# Side-chain swaps in a nanobody against an HMA domain protein

We begin with a nanobody modelled against an HMA domain-containing protein from Bacteroidota, sitting across the target's helices and neighbouring loops.

The target: MQKIYFTVMIKVILYSWNEGLKKVSLTKLQIDLLGKSLKESKSNVDLLLEGNKVIFEVENPDLAKVFLHEADKLGVNCKMFVE

The starting nanobody: QVQLQESGGGLVQAGGSLRLSCAASGTIGGISVTGWYRQAPGKQREWVAGISSSGLTAYADFVKGRFTISRDNAKNTVFLQMNSLKPEDTAVYYCNRYYRRDGKSYNPWGKGTQVTVSS

Here is the predicted structure of the unmutated complex.
Amino acid sequence: MQKIYFTVMIKVILYSWNEGLKKVSLTKLQIDLLGKSLKESKSNVDLLLEGNKVIFEVENPDLAKVFLHEADKLGVNCKMFVE
Amino acid sequence: QVQLQESGGGLVQAGGSLRLSCAASGTIGGISVTGWYRQAPGKQREWVAGISSSGLTAYADFVKGRFTISRDNAKNTVFLQMNSLKPEDTAVYYCNRYYRRDGKSYNPWGKGTQVTVSS
């Protein structure tokens, strides 16, 4: 029944990081799961390290859940909101 | 759009195992994610596990250690290996896939497969 779906925007927020954050892996995660460019992905990691929150708009809840789970393993404190 | 077909459900005693399959009818390129959900009678459907086209996985807290989601090399079939089954795992299990094709997003569901765990 969900051949055509309504767009549901999920916000994934990276709000802090822990000692030992795996920066290269976080860059790769954005590319592999969110389709971001290498340049944008590295920039987002730099912003996070500088103390800024990084927010992603993700259009699918399964995609957001996988991202959140993997980011947590890499040393990122993160959460999602469904709108 | 791709059609999804679940299989592998059935009746099993508590402590037993089942392997569910979610086969897709066609090739999906690019980024995609497949999720398993379940719904018991009178309850809301709940997410069980997910796997991305790159092989990254995530699980609901209640699953911890008992179920494993995986995919084969062809990327057209996703599996849910369910071990140490409990009566409370009794439900219809659905697979769902998110993908993009020709600039459009698709999120088809399978028809479901019944899993019944007896005491």
């Amino acid at each position: 029944m969900q051949k055509i779906y309504f767009t549901v925007m999920i916000k994934v927020i990276l709000y802090s990081w822990n000692e030992g954050l795996k920066k290269v892996s976080l860059t790769k995660l954005q590319i592999d799961l969110l389709g971001k460019s290498l340049k944008e992905s590295k920039s987002n990691v730099d912003l996070l390290l500088e103390g800024n929150k990084v927010i992603f708009e993700v259009e699918n809840p399964d995609l957001a859940k996988v991202f959140l789970h993997e980011a947590d393993k890499l040393g990122v404190n993160c959460k999602m909101f469904v709108e | 759009q791709v059609q999804l077909q679940e299989s592998g459900g059935g009746l099993v005693q508590a402590g037993g195992s089942l392997r569910l399959s979610c086969a897709a009818s066609g090739t999906i390129g690019g980024i995609s994610v497949t999720g398993w959900y379940r719904q018991a009678p009178g309850k809301q459907r709940e997410w069980v596990a997910g796997i991305s086209s790159s092989g990254l996985t995530a699980y609901a807290d209640f699953v911890k250690g008992r179920f494993t989601i995986s995919r084969d090399n062809a990327k057209n079939t996703v599996f849910l290996q369910m071990n140490s089954l409990k009566p409370e795992d009794t439900a219809v299990y659905y697979c769902n896939r998110y993908y993009r094709r020709d600039g459009k997003s698709y999120n088809p569901w399978g028809k479901g497969t019944q899993v019944t765990v007896s005491s």

Every structure and binding outcome here is computed, and none is measured. Numbering runs sequentially along each chain.

The nanobody's CDR1 lies against the target's Leu33, Asp62 and Leu63, and CDR2 against its Val66, His69 and Glu70. Framework residues hydrogen-bond to the target's Asp62, while CDR3 gathers around its Glu59.

## Isoleucine for Val33, tyrosine for Asn107

Our first trial puts isoleucine in place of the binder's Val33, which rests on the target's Asp62 and Leu63, and tyrosine in place of Asn107, which grazes the target's Lys3 and Asn60. Relative to the starting design, this is predicted to bind far worse. No reliable pose emerges, and we cannot separate the two swaps.

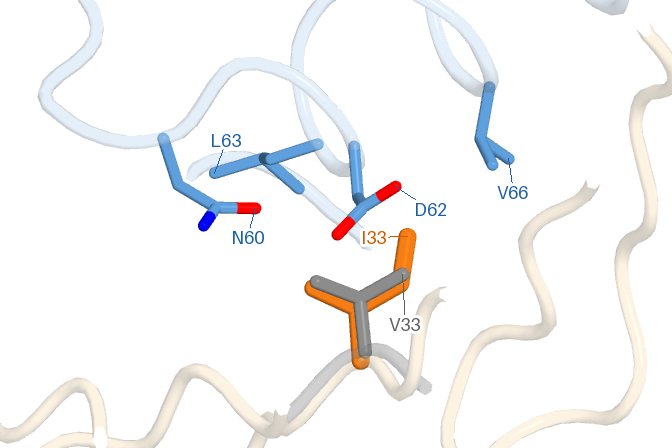
Isoleucine in place of Val33 near the target's Asp62 and Leu63, with the old side chain gray, the new orange and the target's residues blue. Only one of the repeated predictions is pictured each time, with dashes for its possible hydrogen bonds; the discussion ignores those that don't recur across predictions.

## Phenylalanine for Pro108

Next comes phenylalanine in place of Pro108, a CDR3 residue with no lasting target contact. The swap is predicted to destabilize the complex greatly, leaving the pose uncertain. Contacts don't explain this; perhaps proline's rigid ring shapes the loop.

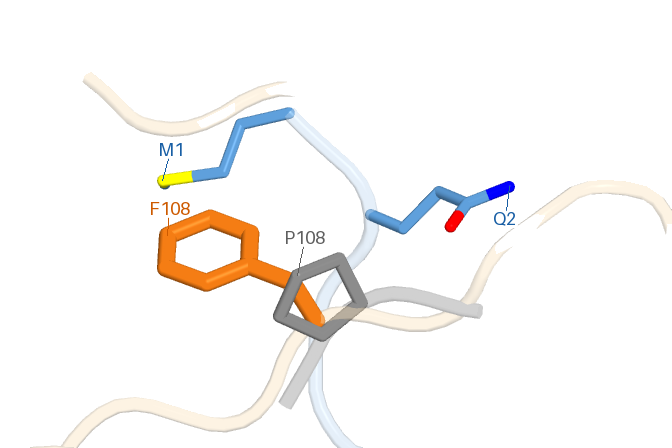
Phenylalanine in place of Pro108, with the target's Met1 and Gln2.

## Valine for Ile31, methionine for Tyr98

Here we have valine in place of Ile31, which touches the target's Leu33, and methionine in place of Tyr98, which lies against the target's Glu59 and Asn60 and hydrogen-bonds to the glutamate. Afterwards, predicted affinity is much lower, with no dependable pose. Valine shortens a hydrophobic side chain and methionine lacks the hydroxyl, so either could be responsible.

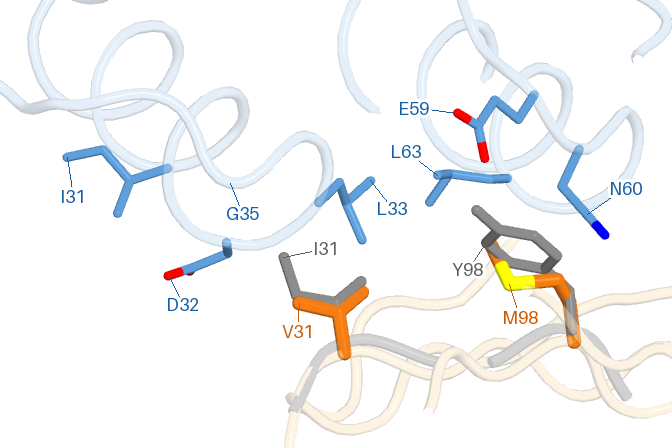
Valine in place of Ile31 and methionine in place of Tyr98, with the target's Leu33, Glu59 and Asn60.

## Histidine for Tyr98

Now take histidine alone in place of Tyr98, that same partner of the target's Glu59. Against the running best, still the start, it is expected to bind far worse, and its placement is unresolved. Histidine can donate a hydrogen bond, but may be too short to supply this one.

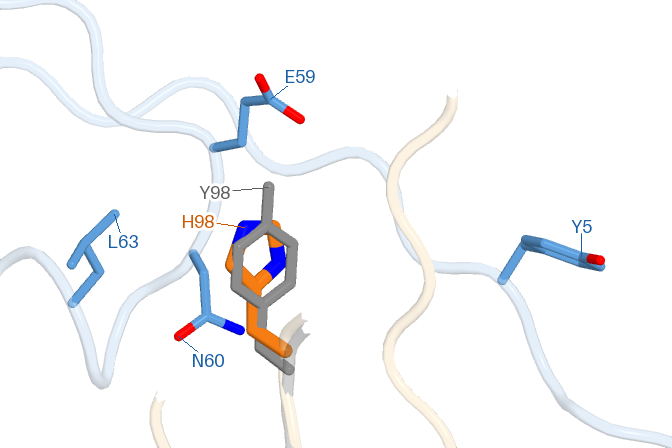
Histidine in place of Tyr98, with the target's Glu59, Asn60 and Leu63.

## Glycine for Ala58, leucine for Asn107

This trial has glycine in place of Ala58, which sits on the target's Val66 and His69, and leucine in place of Asn107, loosely beside the target's Lys3 and Asn60. The pair is predicted to stabilize the complex, and both swaps carry forward.

Gly58 only brushes the helix, while Leu107 settles against the target's Tyr5. The binder's Leu56 now reaches the target's Leu33, and its Thr57 and Asn96 gain hydrogen bonds to the target's Glu70 and Asp62, respectively. Its Trp47 loses one to Asp62. Glycine may let CDR2 sit closer, and leucine suits an aromatic neighbour, but neither earns separate credit.

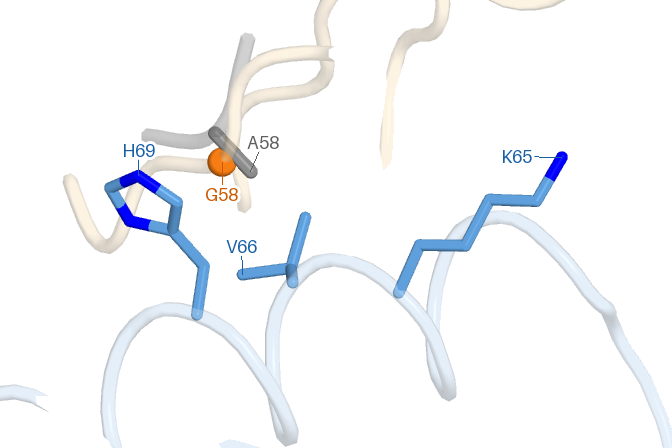
Glycine in place of Ala58, with the target's Lys65, Val66 and His69.

## Leucine for Tyr98

We turn to leucine in place of Tyr98, which now touches the target's Tyr5, Glu59, Asn60 and Leu63 and still hydrogen-bonds to Glu59. After the swap, computed affinity is much lower, and no pose is convincing. Like methionine and histidine, leucine lacks tyrosine's combination of a broad ring and a far-reaching hydroxyl, which this site seems to need.

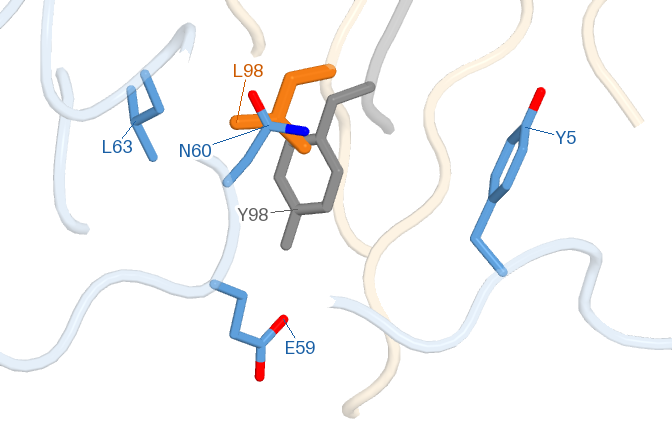
Leucine in place of Tyr98, with the target's Tyr5, Glu59, Asn60 and Leu63.

## Alanine for Ser105

Consider alanine in place of Ser105, which hydrogen-bonds to the target's Glu59 and pairs backbones with its Tyr5. Relative to the running best, this is predicted to bind better, so we keep it.

Ala105 nestles against the target's Tyr5. The bond to Glu59 goes, as does one from the binder's Tyr106 to the target's Gln2. A methyl group may suit this spot better than a hydroxyl, which is costly to strip of water.

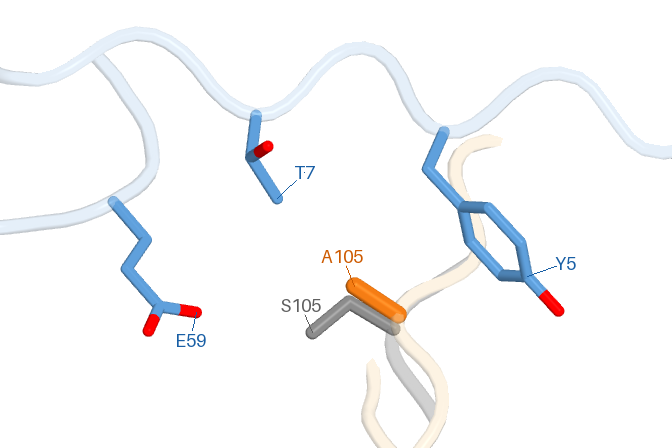
Alanine in place of Ser105, with the target's Tyr5, Thr7 and Glu59.

## Histidine for Val33

Back in CDR1, we put histidine in place of Val33, against the target's Asp62 and Leu63. The predicted result is a greatly destabilized complex, without a trustworthy pose. A polar ring may fit poorly where compact valine sits.

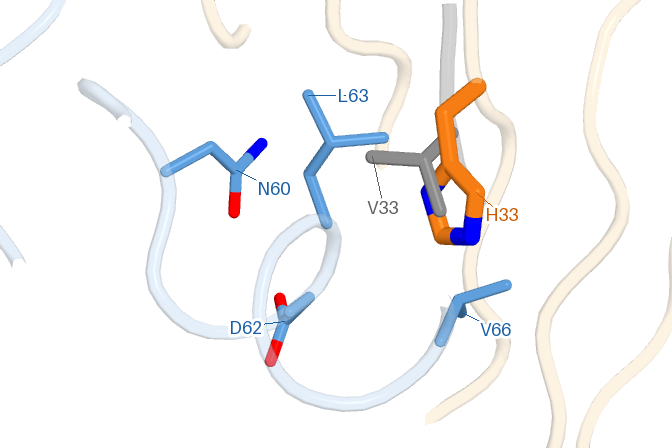
Histidine in place of Val33, with the target's Asp62, Leu63 and Val66.

## Glycine for Val33, arginine for Tyr59

Next is glycine in place of Val33, on the target's Asp62 and Leu63, together with arginine in place of Tyr59, which skims the target's His69. Afterwards, expected affinity is far lower and the pose is unclear. Glycine could leave a cavity, though arginine may also contribute.

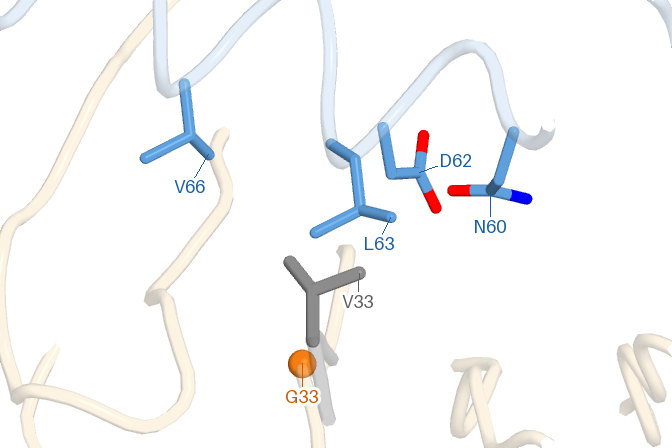
Glycine in place of Val33, laid onto the earlier design's pose, with the target's Asp62 and Leu63.

## Tyrosine for Leu56

In CDR2, we try tyrosine in place of Leu56, which contacts the target's Leu29, Leu33 and Glu70. Compared with the running best, it is expected to bind better, and it carries forward.

Tyr56 lies across the target's Leu29, Asp32 and Glu70, hydrogen-bonding to Asp32. The gain could come from the ring's broader surface, the hydroxyl, or both.

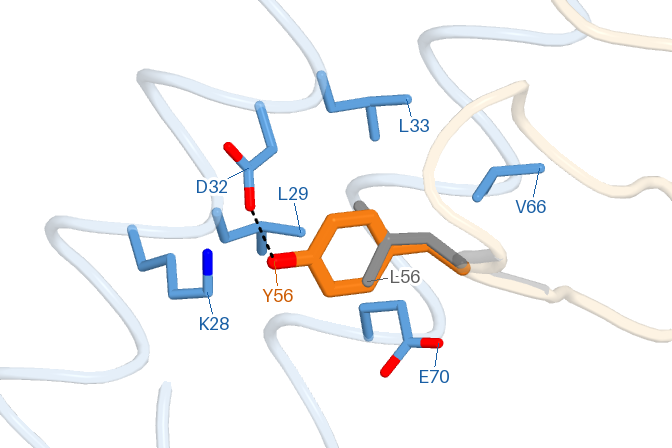
Tyrosine in place of Leu56, with the target's Leu29, Asp32, Leu33 and Glu70.

## Tyrosine for Val33

Now we put tyrosine in place of Val33, the neighbour of the target's Asp62 and Leu63. In the model, this strongly destabilizes the complex.

The ring keeps both contacts and adds the target's Val66. Elsewhere, the binder's Trp47 meets the target's Asp62 and its Ser54 bonds to the backbone of the target's Asp32, but its Tyr56 loses the bond to Asp32. Extra bulk may disturb the fit: every replacement so far is consistent with a valine-sized space.

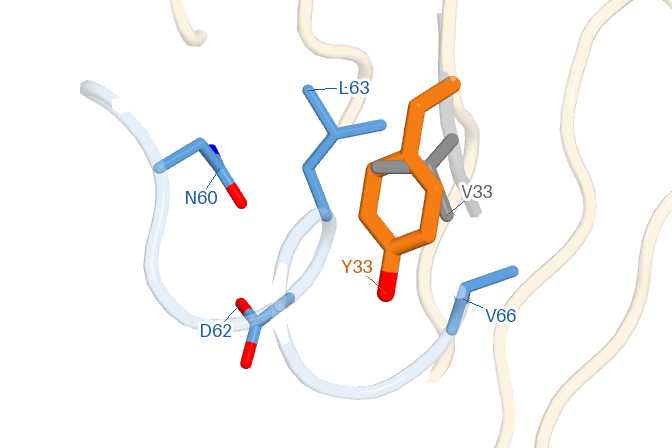
Tyrosine in place of Val33, with the target's Asp62, Leu63 and Val66.

## Leucine for Gly50

Here is leucine in place of Gly50, a CDR2 residue just within reach of the target's Val66. With it, predicted affinity is much lower, and no clear pose forms. There may be no room for a side chain.

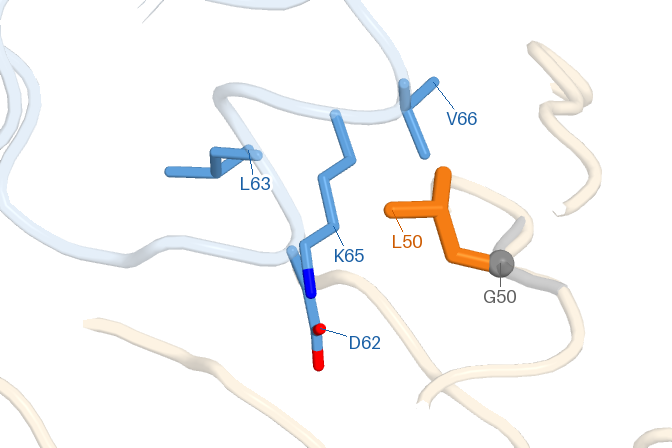
Leucine in place of Gly50, laid onto the earlier design's pose, with the target's Asp62 and Val66.

## Alanine for Gly50, tyrosine for Gly58

This trial combines alanine in place of Gly50 with tyrosine in place of Gly58. Both glycines graze the target's Val66, and Gly58 also its His69. Relative to the running best, the pair is predicted to bind far worse.

The pose shifts. Ala50 holds no contact, while Tyr58 takes up the target's Leu29, Asp32, Leu33 and Glu70. The binder's Arg45 gains a salt bridge to the target's Asp62, but its Val33 and Tyr37 lose their contact and hydrogen bond there. Either added side chain might be pushing the binder out of position.

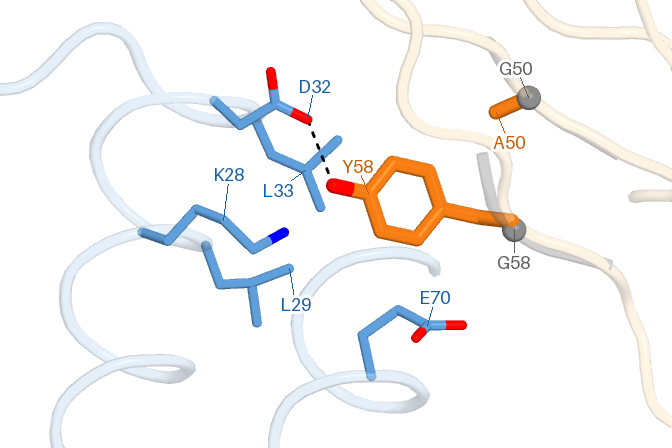
Tyrosine in place of Gly58 and alanine in place of Gly50, with the old binder laid onto the new pose, beside the target's Leu29, Asp32, Leu33 and Glu70.

## Glutamine for Tyr59

Next we put glutamine in place of Tyr59, in faint contact with the target's His69. The predicted stability of the complex is essentially unchanged, and we keep tyrosine. Glutamine touches His69 just as lightly, suggesting this position contributes little.

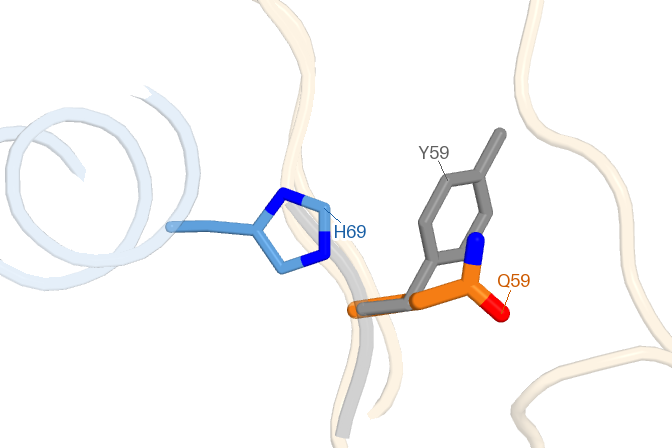
Glutamine in place of Tyr59, with the target's His69.

## Arginine for Gly50, serine for Arg100

Now comes arginine in place of Gly50, beside the target's Val66, and serine in place of Arg100, which forms a salt bridge with the target's Glu59. After these swaps, computed affinity is far lower.

The binder adopts a different pose. Arg50 hydrogen-bonds to the backbone of the target's Leu33 and Leu34 and touches its Leu63, while Ser100 finds no stable partner. Crowding, the lost charge pair, or both could explain the drop.

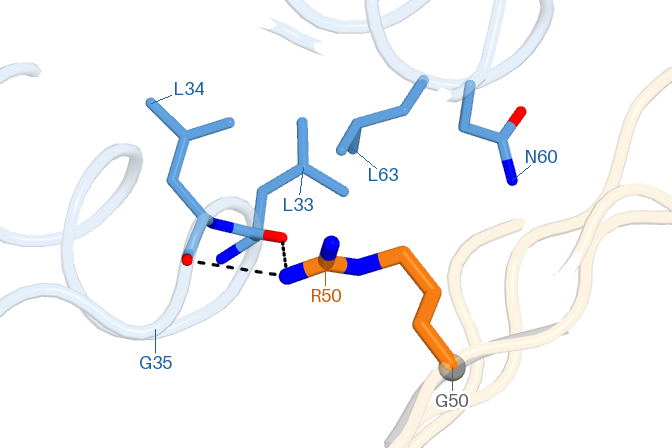
Arginine in place of Gly50, with the old binder laid onto the new pose, beside the target's Leu33, Leu34 and Leu63.

## Phenylalanine for Tyr56

Take phenylalanine in place of Tyr56, which covers the target's Leu29, Asp32 and Glu70 and hydrogen-bonds to Asp32. Against the running best, it is predicted to bind about the same, so tyrosine stays.

Phe56 keeps that packing and adds the target's Leu33, while the binder's Ser54 bonds to the backbone of the target's Asp32. The hydroxyl appears dispensable, suggesting that the ring accounts for the earlier gain.

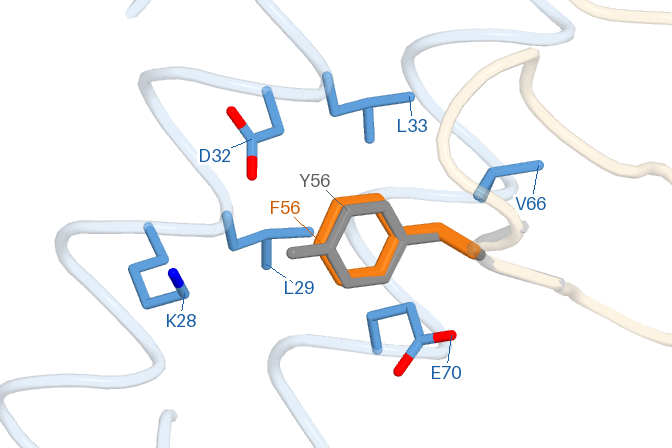
Phenylalanine in place of Tyr56, with the target's Leu29, Asp32, Leu33 and Glu70.

## What this target wants

The best design carries Tyr56, Gly58, Ala105 and Leu107. It is predicted to bind far better than the start, with a confidently modelled interface.

Its sequence: QVQLQESGGGLVQAGGSLRLSCAASGTIGGISVTGWYRQAPGKQREWVAGISSSGYTGYADFVKGRFTISRDNAKNTVFLQMNSLKPEDTAVYYCNRYYRRDGKAYLPWGKGTQVTVSS

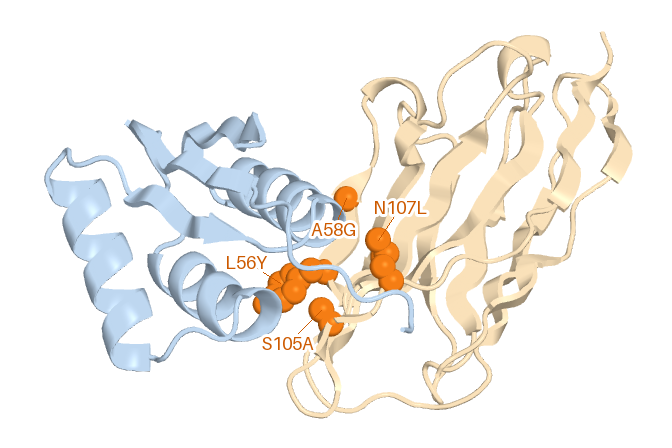
The final complex, with the target pale blue, the binder pale orange and side chains that differ from the start as orange spheres.

The predictions favor an aromatic ring at binder position 56, over the target's Leu29, Asp32 and Glu70, and valine at 33, against its Asp62 and Leu63. They favor tyrosine at 98, bonded to the target's Glu59, and alanine at 105, whose backbone pairs with the target's Tyr5 in the final model. Leucine at 107 and glycine at 58 are favored as a pair.

The binder's Arg100 also holds the target's Glu59, and its Tyr37 and Asn96 hold Asp62, though no trial isolates their value. Position 59 of the binder tolerates glutamine. The predictions argue against resizing Val33, replacing Tyr98, giving Gly50 a bulky side chain or putting phenylalanine in place of Pro108. On this surface, a close fit seems to matter more than an extra hydrogen bond.